Design review of a minibinder against a Brochothrix thermosphacta YopX family protein

The site on this YopX family protein from Brochothrix thermosphacta posed a mixed chemical problem. A binder had to cover aromatic and aliphatic side chains, supply hydrogen-bond partners to exposed backbone, and accommodate nearby charges of both signs. All structures and binding effects described here were computed, and none was measured.

Target sequence: MREMFFRAISKKTGEFVYGVPAPNSFGKYIFMVCLTLDDTCAYPMSKLPDFCEEIIPETLGEYSGVRDGTGEFIFEGDSVEFCDFDSLRTGGNTSDKTRKAKVVFIQGGYFVKDGDYEALLYDALINDSDLTIIGNIYQNKDLLEDK

Starting binder, 64 residues: MSFEEKIFDFFRRAKREFPEYLEEKYPGEKVELIAVSIRKKDGKFYVHFLFENNDLIRPFTVVD

In silico complex, binder last:
């Protein structure tokens, strides 16, 4: 069974929290944030919200299984920058281009996407091993639009 | 080793301890995992397991 590792933005802090979402009586995916717990204590089920961090559900994203050029884990929703060596592929008919794209999960695979441009994340990494995370689409919305 | 890599490796190790803890402390009892969280506090990594047993929330924490 594949190891699952997720992140999401906390509504309270605006920071990412990490974990594995699990079903509970409150329904939505909830990352538990516990400041201090006494493992010898038990609590009534009505206290469950006191131990859980409410997250923004749309920001829930899984680790893609691959790292960027600096060794950082690439998650769904990251914004990445890389060189598309298009001039080598087209024999000089088009210039190489620095691209900024978001990481998305589509039909069982991770892709980098920017408008009509779409490629497998793995292929982008093979083409430019220096591919780098520059932010994410939730906290850095302006990274993907040229001005 | 990056921050995310360190917490992931620690989380994988902590997941091996949780079933052993449950077998030792609650042998043969009904247990339901409610939530798992991973955090860093005061320079240490924590994995918190919350589970239900006998209509109570029970914690189990692994610290690196």
């Amino acid at each position: 069974m594949r190891e699952m590792f997720f992140r999401a933005i906390s509504k309270k802090t605006g920071e990412f929290v990490y974990g594995v979402p699990a079903p509970n009586s409150f329904g939505k995916y909830i990352f538990m944030v516990c400041l201090t717990l006494d493992d010898t204590c038990a609590y009534p089920m009505s206290k469950l919200p006191d131990f859980c961090e409410e997250i923004i559900p749309e920001t829930l994203g899984e680790y893609s299984g691959v790292r960027d050029g600096t060794g950082e884990f690439i998650f769904e929703g990251d914004s990445v920058e890389f060189c598309d060596f298009d001039s080598l592929r087209t024999g000089g008919n088009t210039s190489d281009k620095t691209r900024k794209a978001k990481v998305v999960f589509i039909q069982g695979g991770y892709f980098v996407k920017d408008g009509d441009y779409e490629a497998l994340l793995y292929d982008a990494l093979i083409n430019d091993s220096d591919l780098t995370i520059i932010g994410n689409i939730y906290q850095n919305k302006d990274l993907l639009e040229d001005k | 080793m990056s921050f995310e890599e360190k917490i992931f490796d620690f989380f994988r190790r902590a997941k091996r301890e949780f079933p052993e803890y449950l077998e030792e402390k609650y042998p043969g009892e009904k247990v339901e995992l409610i939530a798992v969280s991973i955090r860093k506090k005061d320079g240490k990594f924590y994995v918190h397991f919350l589970f239900e047993n006998n209509d109570l929330i029970r914690p189990f924490t692994v610290v690196d």

The starting binder engaged the site with a helix and a three-stranded sheet. The helix lay against target F5, Y18, V20 and F73, while the first and third strands made backbone hydrogen bonds to target Y18 and Y43, respectively. Each round mutated the incumbent, the best binder up to that point.

Round 1. I38V was predicted to render the binder more potent at binding the target. In the first strand, I38 had packed against target F5 and G19. Valine kept the backbone hydrogen bond to target Y18 and rested against that residue instead. Removing a carbon while keeping the branched shape that suits a strand may have eased the fit. This variant became the incumbent.

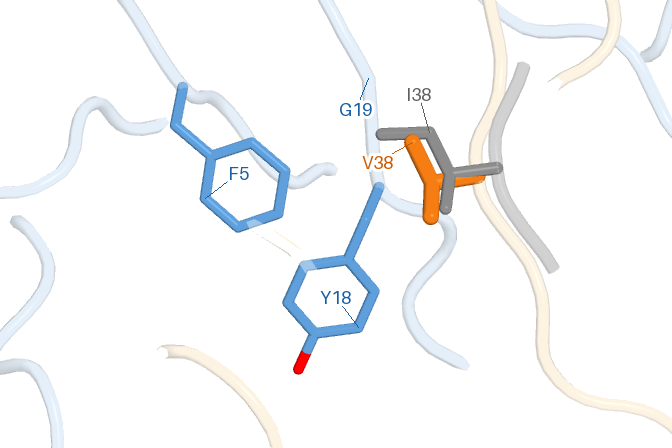
I38V beside target F5, Y18 and G19, with the old side chain in gray, the new one in orange and target residues in blue. Dashes in these pictures mark polar contacts in a single prediction; only those that persist from model to model count as bonds in the text.

Round 2. L33P, F49S and R58N together likely disfavored complex formation, and strongly so. L33 and F49 had only grazed target P23 and M32, respectively, while R58 lay against target A42. The variant could not be placed reliably on the target. Proline lacks a backbone hydrogen-bond donor and may have disrupted the first strand, but its effect could not be separated from the others. The incumbent stood.

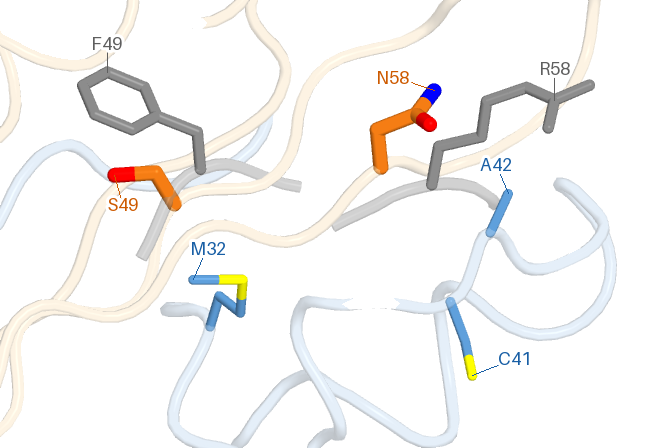
R58N and F49S near target M32, C41 and A42.

Round 3. There was reason to expect that V38F would make binding weaker. Valine had both packed and hydrogen-bonded with target Y18, whereas the phenylalanine variant had no dependable binding geometry. A ring was plausibly too bulky where the two backbones met, and valine stayed.

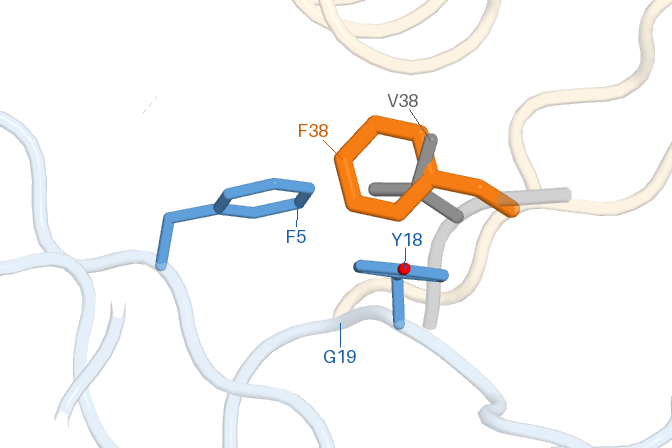
V38F with target F5, Y18 and G19.

Round 4. The F60G variant was predicted to bind the target far less tightly than the incumbent. F60, in the third strand, had made only glancing contact with target D39, which hardly explained so large a loss. The new placement was uncertain. Flexible glycine, with no side chain, may have destabilized the binder's own sheet, and it was rejected.

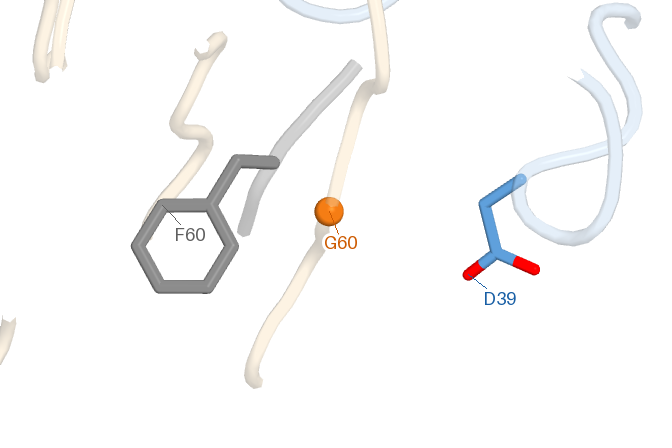
F60G near target D39.

Round 5. With F8A, F11I and F60V, the binder was expected to hold the target much more loosely. On the helix, F8 had covered target E3, F5 and F73, and F11 had covered target F5 and V20. F60 had merely brushed target D39. No reliable complex emerged after all these rings were removed, so the loss could not be assigned to any one mutation. None was kept.

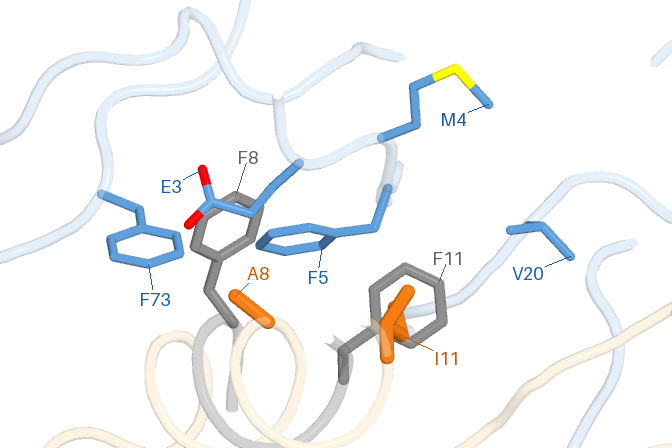
F8A and F11I with target E3, M4, F5, V20 and F73.

Round 6. The S2R variant showed poorer predicted binding. Serine, just ahead of the helix, had touched target E72, and arginine added a salt bridge to it. Elsewhere, binder S37 lost its packing and hydrogen bond with target M32 and met target V33 instead. An exposed ion pair perhaps could not repay that shift along the strand. Serine remained.

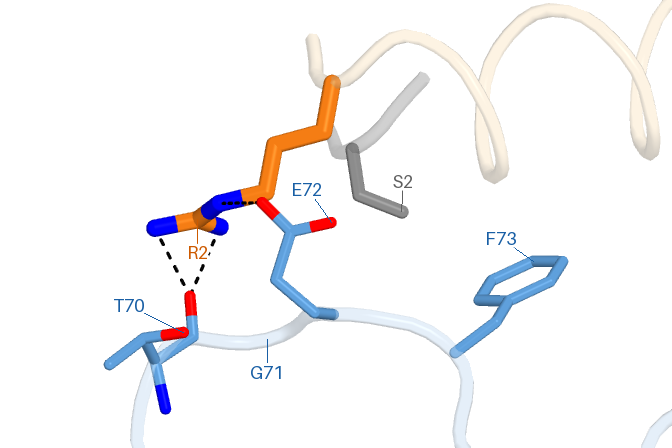
S2R beside target T70, G71, E72 and F73.

Round 7. V38T rendered the binder less potent at binding in the prediction. Valine had sat against target Y18, but the threonine variant yielded no trustworthy arrangement. Threonine nearly matches valine in shape, with a hydroxyl replacing a methyl, so polarity was the likelier problem. The incumbent was unchanged.

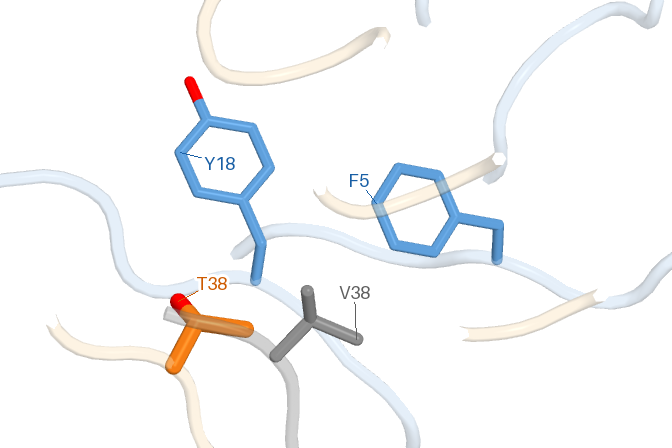
V38T with target F5 and Y18.

Round 8. F11W likely disfavored complex formation. Tryptophan preserved the packing on target F5 and V20 and added a hydrogen bond to the backbone of target M4, while binder F8 gained contact with target Y63. These gains did not explain the decline, although the larger ring may have fitted less comfortably. Phenylalanine was retained.

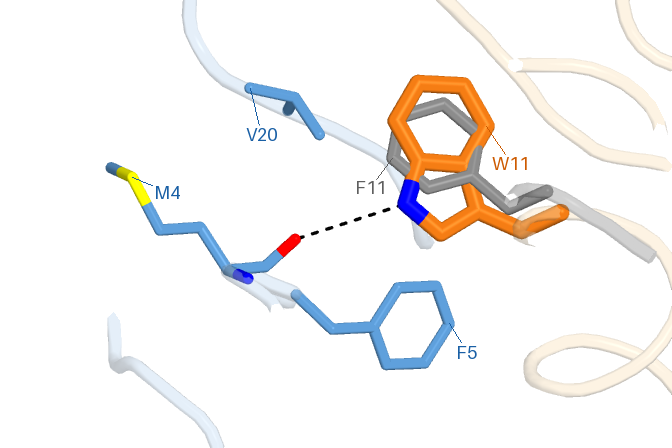
F11W with target M4, F5 and V20.

Round 9. D9N, L33F and V36A together gave reason to expect much stronger binding. Position 9 had no persistent target contact before or after. In the first strand, L33 had skimmed target P23, whereas F33 packed against target V20. V36 had lightly touched target Y18, G19, V20 and F31, whereas A36 formed a backbone hydrogen bond with V20. Binder L50 also gained target F51, while binder E5 lost its packing on target R67. Alanine may have let the backbones approach as the new ring covered nonpolar surface, but no mutation was tested alone. All three entered the incumbent.

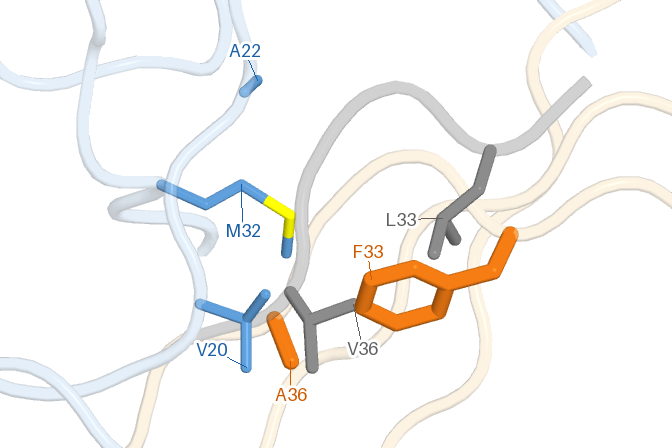
V36A and L33F with target V20, A22 and M32.

Round 10. The I7L variant was predicted to bind more tightly than the incumbent. Isoleucine had contacted target F5 and Y18, while leucine contacted only Y18, and binder R39 lost a salt bridge to target E53. The contacts therefore did not account for the gain. Leucine generally suits a helix better than isoleucine, which may have helped. I7L was carried forward.

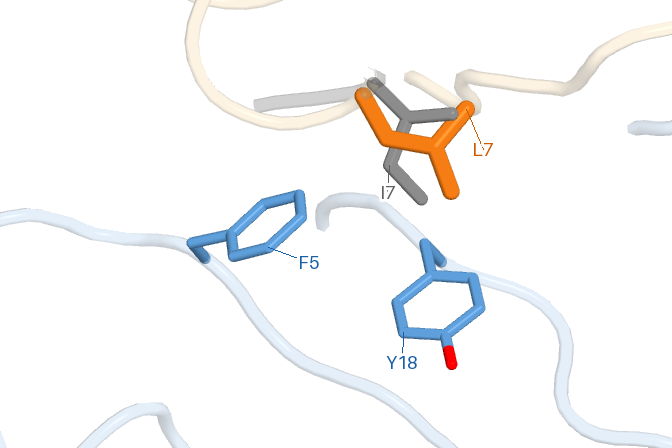
I7L with target F5 and Y18.

Round 11. With V38D, the modelled binder held the target far more loosely. Aspartate kept the packing and backbone bond with target Y18, but binder S37 and H48 lost their hydrogen bonds to the backbone of target M32 and C34, respectively. H48 also left M32. Burying a charge here was probably costly, in keeping with the threonine result. Valine stayed.

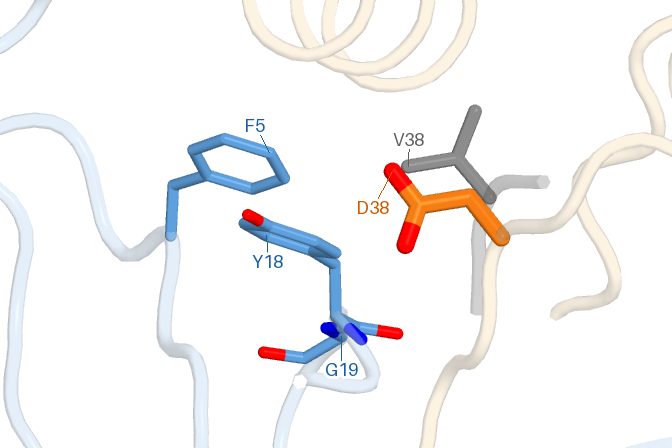
V38D with target F5, Y18 and G19.

Round 12. The E20R variant showed essentially unchanged predicted binding. Neither side chain at this helix position made lasting contact with the target, which probably explained why reversing the charge mattered so little. It was not adopted.

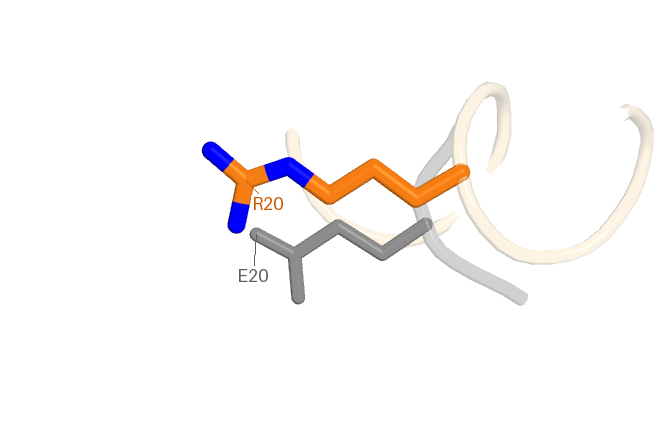
E20R, with no target residue close enough to be drawn.

Round 13. S2T, S37K and D55G were predicted to render the binder less potent. T2 sat more closely against target E72, and loop position 55 still only brushed target M45. K37 kept contact with target M32, reached target V17 and formed a salt bridge with target E53. However, the hydrogen bond from S37 to the M32 backbone disappeared, as did that from binder H48 to target C34. This trade may have been unfavorable, though the mutations were not separated. The set was dropped.

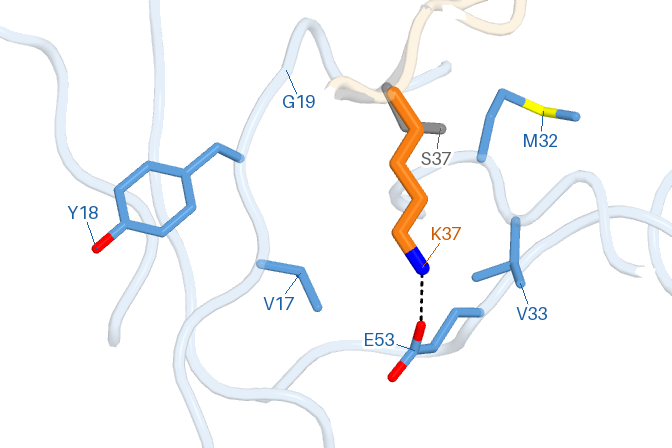
S37K with target V17, M32 and E53 among its neighbors.

Round 14. F60Y likely left complex formation about unaffected. Both rings only grazed target D39, and the loss of a hydrogen bond from binder T61 to D39 carried no evident cost. Set beside F60G, this suggested that the ring served mainly to support the binder's structure. F60 remained.

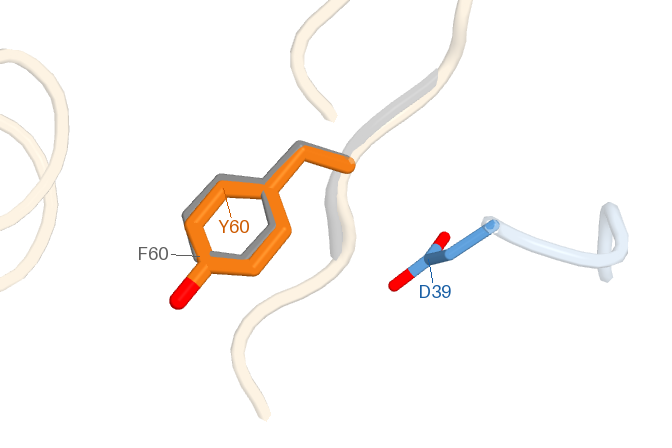
F60Y near target D39.

Round 15. There was reason to expect much weaker binding from L7W. Leucine had packed on target Y18, but tryptophan found no stable contact. Binder E4 also lost its salt bridge to target R7 and both its hydrogen bond and packing with Y18. The large ring probably could not fit where isoleucine and leucine had, displacing the helix. Leucine was kept.

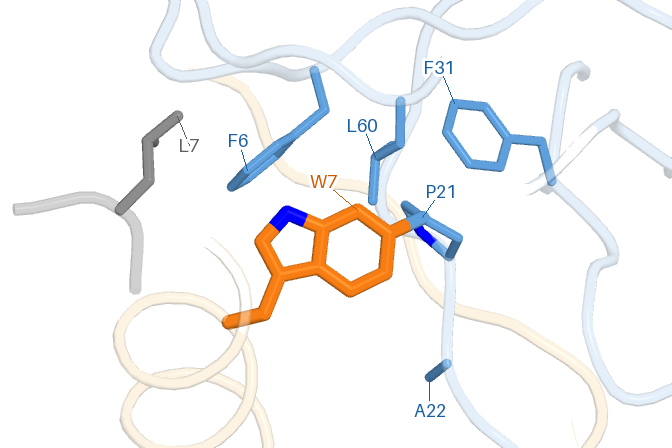
L7W, with the old binder laid onto the new pose and target F6, P21, A22, F31 and L60 drawn.

Round 16. The F11Q variant was computed to bind far less tightly than the incumbent. Phenylalanine had covered target F5, G19 and V20, whereas glutamine only just reached target P23. Binder E4 lost its salt bridge to target R7, and binder S37 and H48 lost their hydrogen bonds to the target backbone. A polar amide apparently could not replace the ring that seated the helix on this nonpolar patch. The incumbent held.

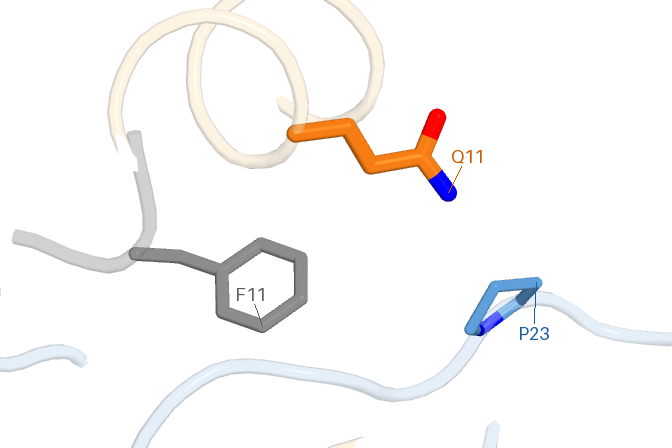
F11Q, with the old binder laid onto the new pose and target P23 drawn.

Round 17. With K15R, the binder was expected to bind much as the incumbent did. On the helix, lysine had lightly touched target E3 and M4. Arginine hydrogen-bonded to the M4 backbone, while binder F8 lost contact with target E3 and binder K41 with target L35. These changes may have offset one another, and lysine stayed.

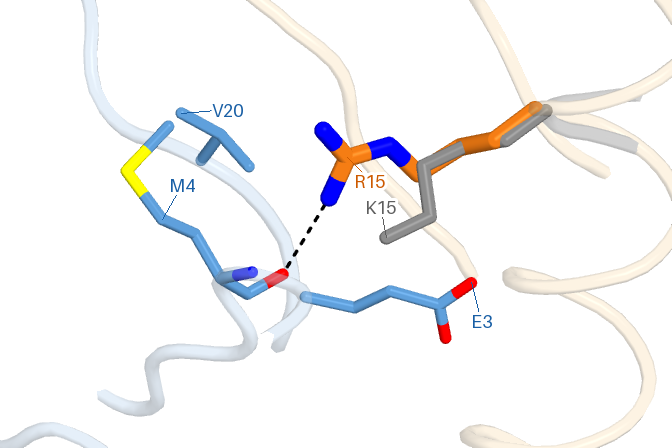
K15R with target E3, M4 and V20.

Round 18. The variant with K15T, K41M and F49A showed about the same predicted binding. K15 had brushed target E3 and M4, K41 had packed on target L35, and F49 had grazed target M32. None of the replacements made a steady contact. Binder R16 gained a salt bridge to target E3, while binder F8 lost E3 and binder T61 lost its hydrogen bonds to target D39. The lost contacts seemed dispensable or compensated, and the incumbent stood.

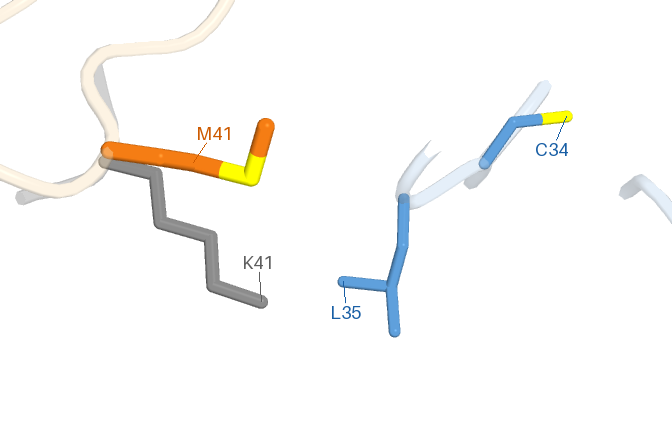
K41M near target C34 and L35.

The best design was the incumbent from round 10, carrying I7L, D9N, L33F, V36A and I38V. It was predicted to bind far better than the starting binder, with a confidently modelled interface.

Final binder: MSFEEKLFNFFRRAKREFPEYLEEKYPGEKVEFIAASVRKKDGKFYVHFLFENNDLIRPFTVVD

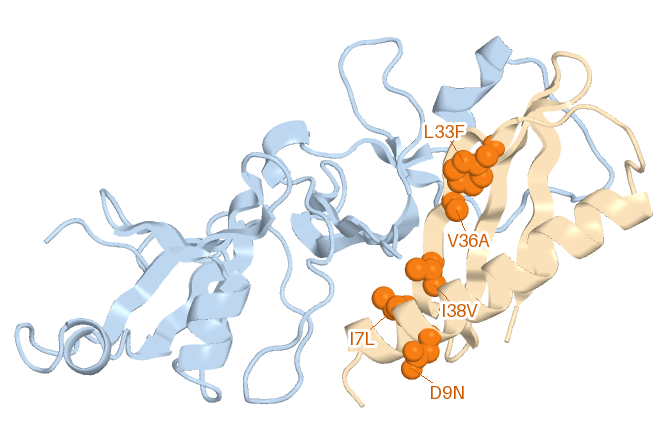
The whole final complex, with the target in pale blue, the binder in pale orange and side chains that differ from the start as orange spheres.

The predictions favored closely fitted nonpolar side chains around target F5, Y18 and V20: leucine at binder position 7, phenylalanine at 11 and valine at 38. They also favored F33 and A36 beside target V20, though only as a set with N9. An aromatic ring at binder position 60 appeared useful despite its slight contact with the target.

The rest of the modelled interface was not tested by single mutations. Binder F8 covered target F5, Y63 and F73, and binder I34 and I57 covered target M45 and L48, with I57 also pairing with the Y43 backbone. Binder S37 and H48 hydrogen-bonded to the backbone of target M32 and C34, and binder E4, E5 and R12 formed salt bridges with target R7, R67 and E3, respectively.

The predictions argued against tryptophan at binder positions 7 and 11, glutamine at 11, a bulky, polar or charged residue at 38, and glycine at 60. New salt bridges brought no predicted gain where hydrogen bonds to the target's backbone were lost alongside them.